Interviewer: The target is the enamine deaminase RidA: MTSHLTHVPAPEGVAATPQYSHVVWGTGRFVAISGQCALDASGAVVGEGDAAAQARQVFANLGRCLAAAGAGFGDVVKLTYFVTDLAHLPAIREARDAHFAGAPLPASSAVQVSALVRPELLLEVEAFALVSERGRETGTAGGSRPRLRSVGGGEPAQ

The starting minibinder is: SLIEEFKRKLEALRAEIEEKLASNPSPKERRAALEELENVNSYLRRLEEADPDSVSDEHIRQAMRVMAQSERAYRRAIRKYSR

This is the structural model for those sequences.
Amino acid sequence: MTSHLTHVPAPEGVAATPQYSHVVWGTGRFVAISGQCALDASGAVVGEGDAAAQARQVFANLGRCLAAAGAGFGDVVKLTYFVTDLAHLPAIREARDAHFAGAPLPASSAVQVSALVRPELLLEVEAFALVSERGRETGTAGGSRPRLRSVGGGEPAQ
Amino acid sequence: SLIEEFKRKLEALRAEIEEKLASNPSPKERRAALEELENVNSYLRRLEEADPDSVSDEHIRQAMRVMAQSERAYRRAIRKYSR
Repeated sequence: MTSHLTHVPAPEGVAATPQYSHVVWGTGRFVAISGQCALDASGAVVGEGDAAAQARQVFANLGRCLAAAGAGFGDVVKLTYFVTDLAHLPAIREARDAHFAGAPLPASSAVQVSALVRPELLLEVEAFALVSERGRETGTAGGSRPRLRSVGGGEPAQ
Repeated sequence: SLIEEFKRKLEALRAEIEEKLASNPSPKERRAALEELENVNSYLRRLEEADPDSVSDEHIRQAMRVMAQSERAYRRAIRKYSR
């Protein structure tokens, strides 16, 4: 099945990098996902002092947000990383890579900030996605009720 | 398969970079080597989990082209920063 997204790793005159595509475009339903932090469902910080554990929680939260929009990581066009220390980036990329097996990476930005909303948080990741309207809506959404079949038994009186 | 060819090339490059890191490189050489090592390891992680039936040969060729460009930049940096 042909992807609804086109990835351009490096247009002419722009240096290539394995860590993101320089350009991603496509068509579909636009989805914006608020920056995710290493908070569980109760709002408690997961993995205090542990960038790898926090990154795994952040990407798990992103996955839940994507699923709520009927999307997966393959629909992501852009990730933005806000980190308190760029030294955390390898652990963050490891957590990211678990969700992009064999696929081109989305566009991305990574920047160091002086603080996040709680001092224990080491990273925040926001995402934009485009969800295909052609093949992804055909009765495959999780949690869908079985369709009631109207078999021809509704007219027995002949 | 093309995935296996790419993995072999990545593993060979990783071994070369690890040898460079073990040779007591200059600070700039070390930074360049660590950056390229992370690039190689990122591809290996993603390829290890890939379903071969779900990954097109065109995507792998594109990745191979990106990695070839990254490798050339790494080698240029090492030449520039060596004594």

Designer: Every structure and outcome here is a computed prediction, not a measurement.

Interviewer: True or false: p.Glu38Met + p.Arg45Ala + p.Glu49Lys + p.Gln69Met strengthens binding.

Designer: False; predicted binding gets weaker. Binder Arg45 forms a salt bridge with target Asp97, which alanine cannot replace. That loss may outweigh Lys49's new packing against target Ala98 and Ala101, though the edits aren't separated. The start remains the working design.

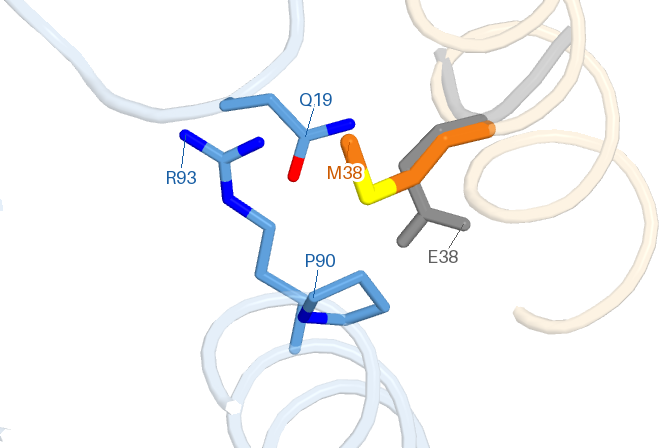
The p.Glu38Met edit, old side chain gray and new orange, with target Gln19, Pro90 and Arg93 in blue. The close-ups each come from a single predicted structure, whose polar contacts are dashed; the text goes by what most predictions agree on, which may be fewer bonds.

Interviewer: Is the interaction likely to be reinforced by p.Tyr43Phe + p.Arg46Tyr + p.Val66Pro + p.Gln69Leu?

Designer: No, likely undermined severely. This mutant cannot be placed reliably on the target. Tyrosine lacks the charge that pairs binder Arg46 with target Asp97, and proline may distort helix 3 where Val66 meets target Pro9 and Pro18.

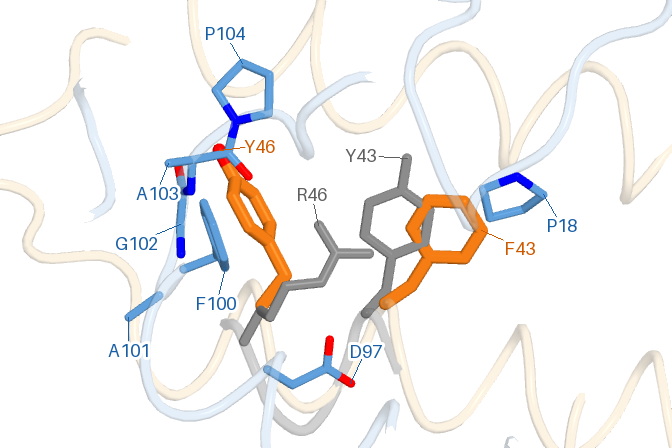
The p.Arg46Tyr + p.Tyr43Phe edits, overlaid on the earlier pose near target Pro18 and Asp97.

Interviewer: Before I order p.Lys9Ile + p.Glu19Ala + p.Asn39Asp, does it hurt binding?

Designer: Yes, predicted binding suffers badly, and the contacts don't really explain why. Binder Asp39 keeps asparagine's contacts with target Pro18 and Gln19, and neither helix 1 position engages the target. Only binder Ser70's packing against Pro18 disappears.

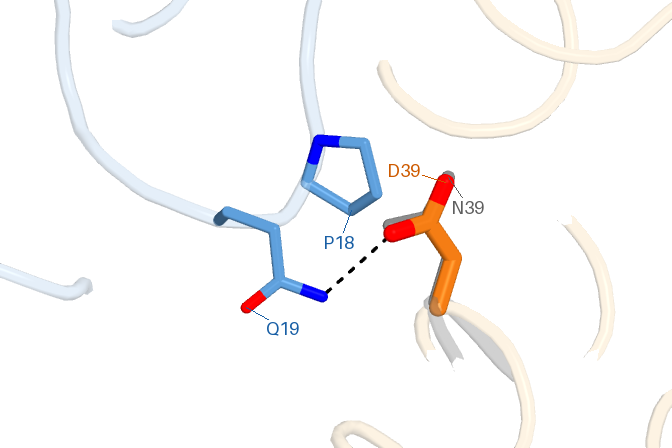
The p.Asn39Asp edit beside target Pro18 and Gln19.

Interviewer: Would you expect p.Ile3Phe + p.His59Tyr + p.Ala63Ser to destabilise the complex?

Designer: No, it is likely stabilised, and this becomes the working design. In helix 3, His59 rests only on target Pro104, whereas Tyr59 spans Gly102 to Pro104 and hydrogen-bonds to Ala103's backbone. Binder Ala50 also gains a contact with this loop, while Val55 loses one. Tyrosine's longer reach plausibly suits the exposed backbone, though the other edits could help indirectly.

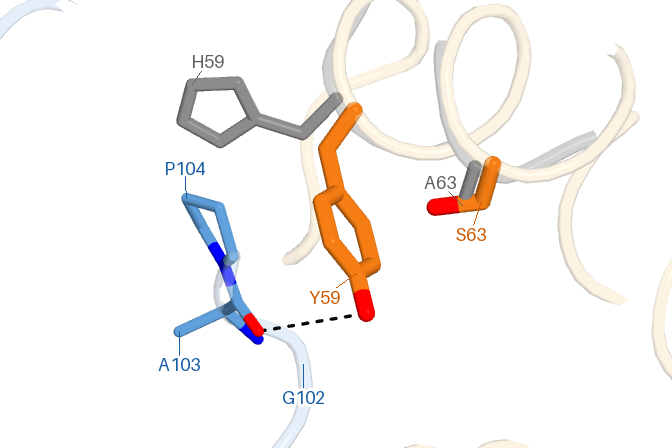
The p.His59Tyr + p.Ala63Ser edits with target Gly102, Ala103 and Pro104.

Interviewer: True or false: p.Glu38Gln + p.Asn39Gly + p.Ser42Met + p.Tyr43Lys strengthens binding.

Designer: False; modelled binding gets much weaker, with no dependable placement. Binder Glu38 pairs with target Arg93, Asn39 hydrogen-bonds to target Gln19, and Ser42 to target Arg96 and Asp97. The replacements probably dismantle this polar network, and glycine may loosen helix 2.

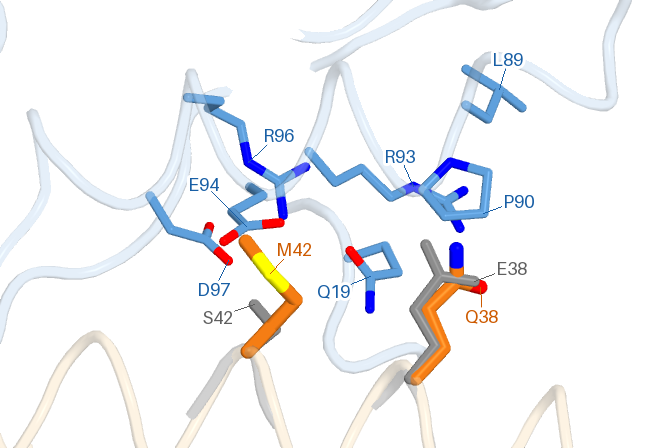
The p.Ser42Met + p.Glu38Gln edits, overlaid on the earlier pose near target Arg93, Arg96 and Asp97.

Interviewer: Is p.Glu38Met + p.Asn39Phe + p.Arg46Phe + p.Glu49Leu likely to reinforce the interaction?

Designer: No, it likely undermines it greatly, leaving the binding geometry uncertain. Binder Arg46 lies against target Phe100 and Leu105 while pairing with Asp97. Phenylalanine offers bulk without charge, and four hydrophobic replacements probably suit this partly charged surface poorly.

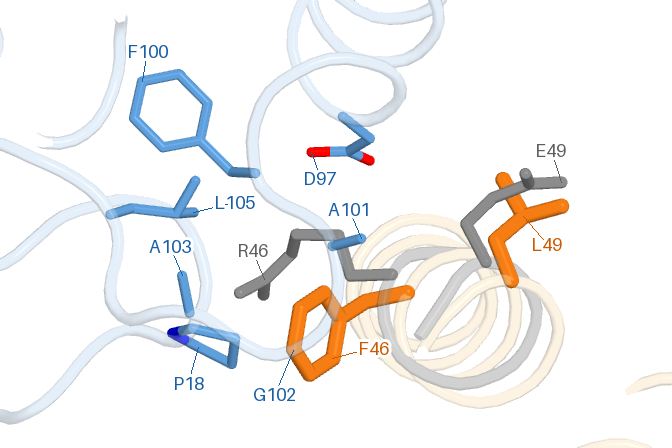
The p.Arg46Phe + p.Glu49Leu edits, overlaid on the earlier pose near target Asp97, Phe100 and Ala101.

Interviewer: Before p.Glu19Ala + p.Glu38Asp + p.Ser56Pro + p.Gln62Glu goes on the order sheet, does it hurt binding?

Designer: No, it is predicted to help, and all four edits join the working design. The shorter Asp38 keeps the salt bridge to target Arg93 and adds a backbone hydrogen bond with target Gln19. Binder Glu62 still meets target Pro9. Ala19 and Pro56 make no lasting contact, although proline may stiffen its binder loop. No single edit can take the credit.

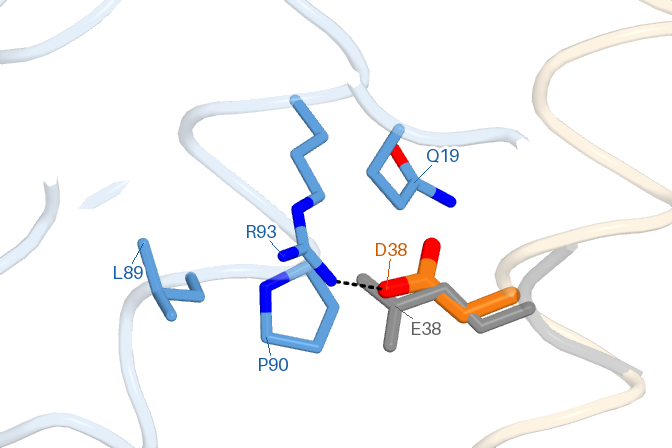
The p.Glu38Asp edit with target Gln19, Pro90 and Arg93.

Interviewer: Would you expect p.Arg14Lys + p.Glu35Gln + p.Asp38Glu + p.Glu49Ala to destabilise the complex?

Designer: No, stability likely stays about the same, so the working design stands. Binder Glu38 gives up the bond to target Gln19 but still pairs with Arg93, suggesting either acid can serve. The other positions have little or no target contact.

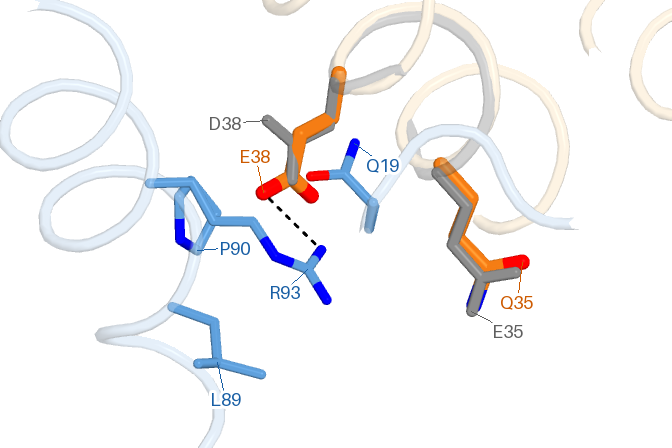
The p.Asp38Glu + p.Glu35Gln edits with target Gln19, Pro90 and Arg93.

Interviewer: True or false: p.Tyr43Phe + p.Arg46Trp + p.Met67Phe strengthens binding.

Designer: False; predicted binding falls sharply, and no trustworthy arrangement emerges. Binder Arg46's salt bridge to target Asp97 is removed again. Tyr43 and Met67 both touch target Pro18, where swapping flexible methionine for a rigid ring may also spoil the fit.

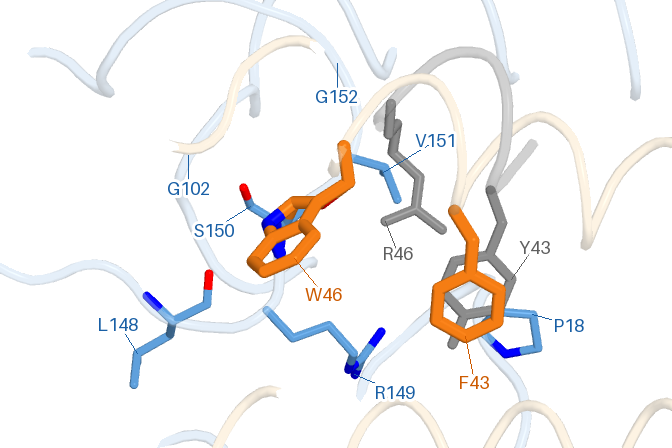
The p.Arg46Trp + p.Tyr43Phe edits with target Pro18, Gly102 and Leu148 to Gly152.

Interviewer: Is the interaction likely to be reinforced by p.Lys9Ile + p.Asn39Asp + p.Glu49Ala?

Designer: No, likely left as is, and the edits aren't kept. Binder Asp39 retains its contacts with target Pro18 and Gln19, and Ala49 settles against target Ala101, while Val66 and Gln69 let go of target Ala16. Binder Ile9, Ala19 and Asp39 also occur together in the much poorer earlier mutant, so their effect seems to depend on context.

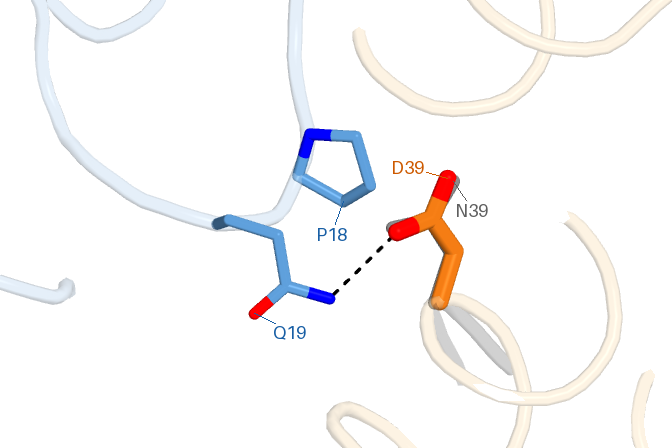
The p.Asn39Asp edit next to target Pro18 and Gln19.

Interviewer: Before I order p.Arg45Glu + p.Glu49Gln + p.Tyr59Lys + p.Glu62Asp, does it hurt binding?

Designer: Yes, computed binding suffers heavily. Binder Glu45 puts a negative charge beside target Asp97, replacing a salt bridge with probable repulsion. Lys59 loses tyrosine's hold on target Gly102 to Pro104, and Asp62 no longer reaches target Pro9. New contacts from binder Gln49 apparently cannot compensate.

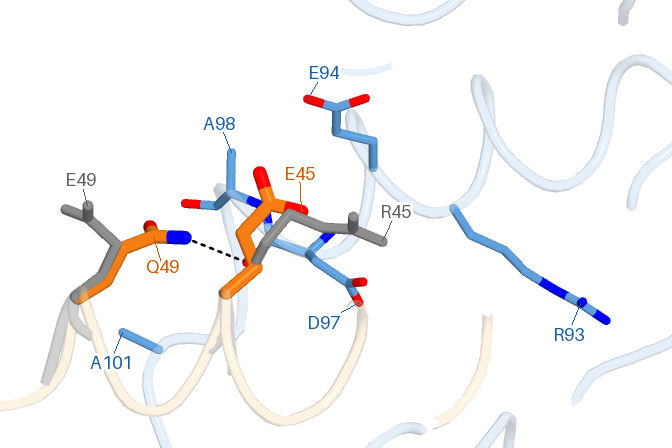
The p.Arg45Glu + p.Glu49Gln edits with target Glu94, Asp97 and Ala101.

Interviewer: Would you expect p.Arg45His + p.Leu47Gly + p.Val66Arg to destabilise the complex?

Designer: Yes, it is likely destabilised greatly. Binder His45 still touches target Glu94 and Asp97, but without a salt bridge. Arg66 trades valine's packing on target Ala16 to Pro18 for contact with Pro9 and hydrogen bonds to the Thr17 and Tyr20 backbones. Gly47 may also weaken binder helix 2.

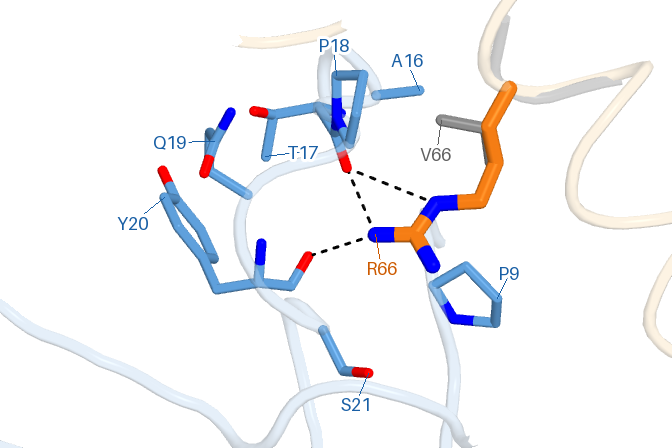
The p.Val66Arg edit with target Pro9, Thr17, Pro18 and Tyr20.

Interviewer: True or false: p.Asp38Lys + p.Leu47Met + p.Glu62Leu strengthens binding.

Designer: False; expected binding is far weaker, and the mutant's position is unresolved. Binder Asp38 pairs with target Arg93, so lysine would bring two positive charges together. That is a plausible cause, though the other edits may contribute.

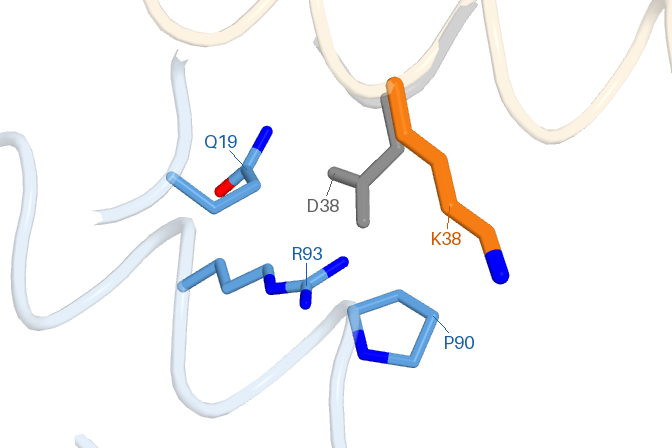
The p.Asp38Lys edit with target Gln19, Pro90 and Arg93.

Interviewer: Is p.Asn39Gln + p.Ala50Val + p.Arg65Phe likely to reinforce the interaction?

Designer: No, it likely undermines it severely. Yet binder Gln39 still hydrogen-bonds to target Gln19, Val50 still meets target Ala101, and Phe65 merely grazes target Ala10. The contacts leave this drop unexplained.

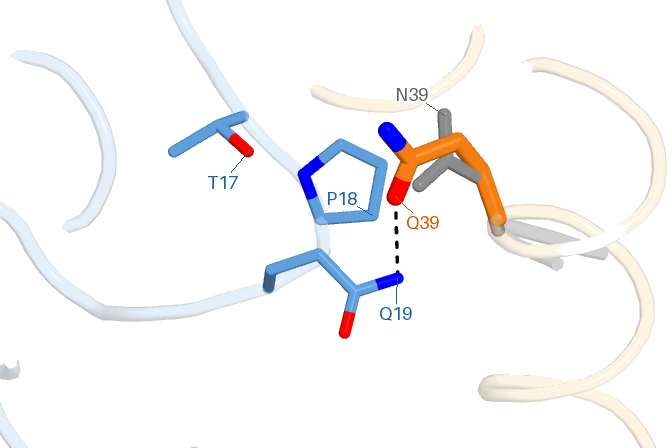
The p.Asn39Gln edit with target Thr17, Pro18 and Gln19.

Interviewer: Before I order p.Asn39Thr + p.Ser42Lys + p.Val55Leu + p.Met67His, does it hurt binding?

Designer: Yes, predicted binding suffers greatly, with no convincing fit. The binder's small Ser42 bonds to both target Arg96 and Asp97, and lysine may crowd that spot and repel the arginine. Replacing binder Asn39 and Met67 could also disturb the packing around target Pro18.

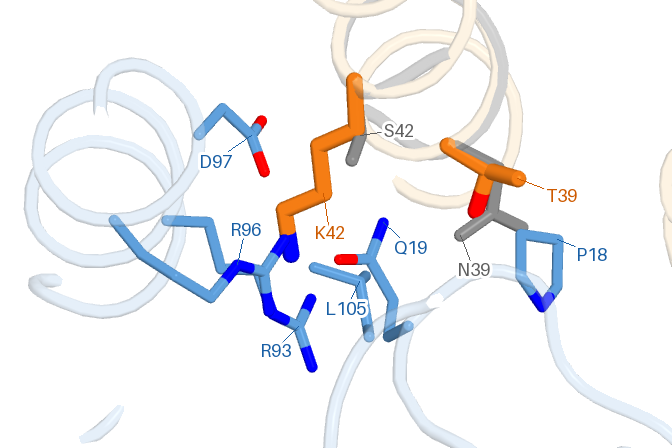
The p.Ser42Lys + p.Asn39Thr edits, overlaid on the earlier pose near target Gln19, Arg96 and Asp97.

Interviewer: Would you expect p.Leu47Phe + p.Ala50Lys + p.Val66Ala + p.Gln69Met to destabilise the complex?

Designer: Yes, it is likely much less stable. Binder Ala66 loses valine's contact with target Ala16, and Met69 packs there without glutamine's hydrogen bond. Lys50 only brushes target Ala101, where alanine sits closely. A looser hold on both target loops may outweigh Phe47's added packing against target Gly102.

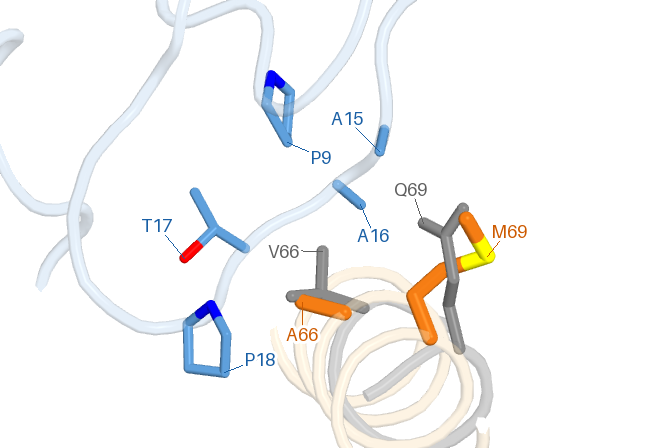
The p.Val66Ala + p.Gln69Met edits with target Ala15 to Pro18.

Interviewer: True or false: p.Asp38His + p.Asn39Asp + p.Glu49Lys + p.Ser70Leu strengthens binding.

Designer: False; modelled binding gets far weaker. Binder His38 hydrogen-bonds to target Arg93 but loses the salt bridge and the bond to target Gln19. Asp39 and Leu70 keep their positions' contacts, while binder Gln69 loses its bond to target Ala16. The lost charge pair is one reasonable suspect.

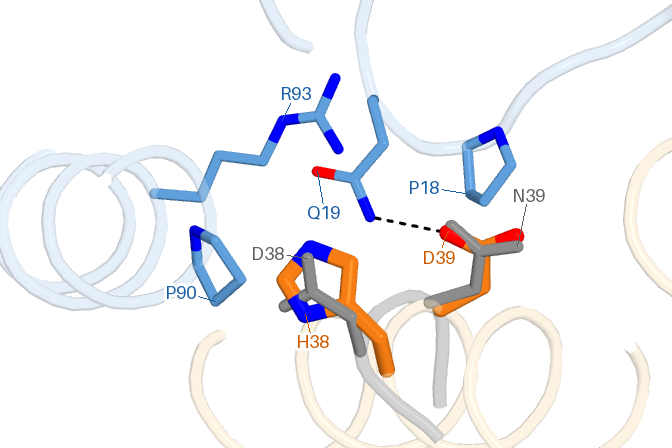
The p.Asp38His + p.Asn39Asp edits with target Pro18, Gln19 and Arg93.

Interviewer: Is the interaction likely to be reinforced by p.Asn39Phe + p.Arg45Glu + p.Val66Ala?

Designer: No, likely undermined badly, with no reliable bound structure. Phenylalanine's side chain cannot hydrogen-bond to target Gln19, glutamate would face the acidic target Glu94 and Asp97, and alanine offers less surface to the target loop around Pro18.

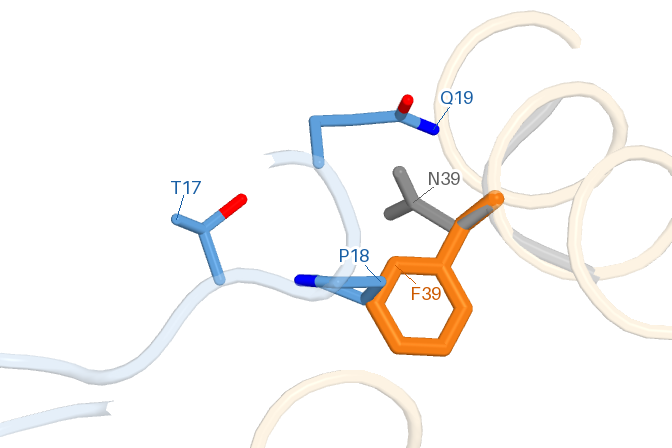
The p.Asn39Phe edit, overlaid on the earlier pose near target Thr17, Pro18 and Gln19.

Interviewer: Which design comes out best?

Designer: The working design carrying p.Ile3Phe + p.Glu19Ala + p.Glu38Asp + p.Ser56Pro + p.His59Tyr + p.Gln62Glu + p.Ala63Ser. It has a confidently modelled interface and is predicted to bind better than the start. Its sequence is: SLFEEFKRKLEALRAEIEAKLASNPSPKERRAALEELDNVNSYLRRLEEADPDSVPDEYIRESMRVMAQSERAYRRAIRKYSR

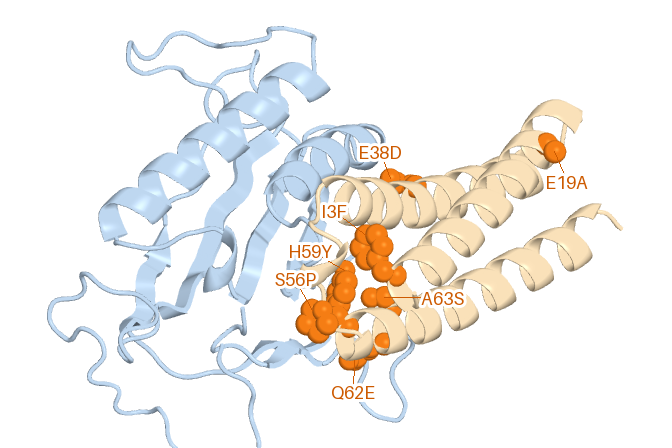
The final complex, target pale blue and binder pale orange, with side chains that differ from the start as orange spheres.

Interviewer: What does this target want from a binder?

Designer: Along binder helix 2, the predictions favor complementary charges: an acid at 38 for target Arg93, and arginines at 45 and 46 for target Asp97. Between them they favor compact hydrogen-bonding residues, Asn39 for target Gln19 and Ser42 for target Arg96 and Asp97.

The target's loops seem to want close packing and partners for their backbone. Binder Tyr59 and the small Ala50 cover target Ala101 to Pro104. Binder Tyr43, Val66, Met67 and Ser70 surround target Pro18, while Gln69 bonds to target Ala16.

Because the edits come in groups, each preference is an inference. Still, the predictions argue against removing or reversing the charges at binder positions 38 and 45, aromatics at 46, bulk at 39 or 42, and glycine or proline within the contacting helices.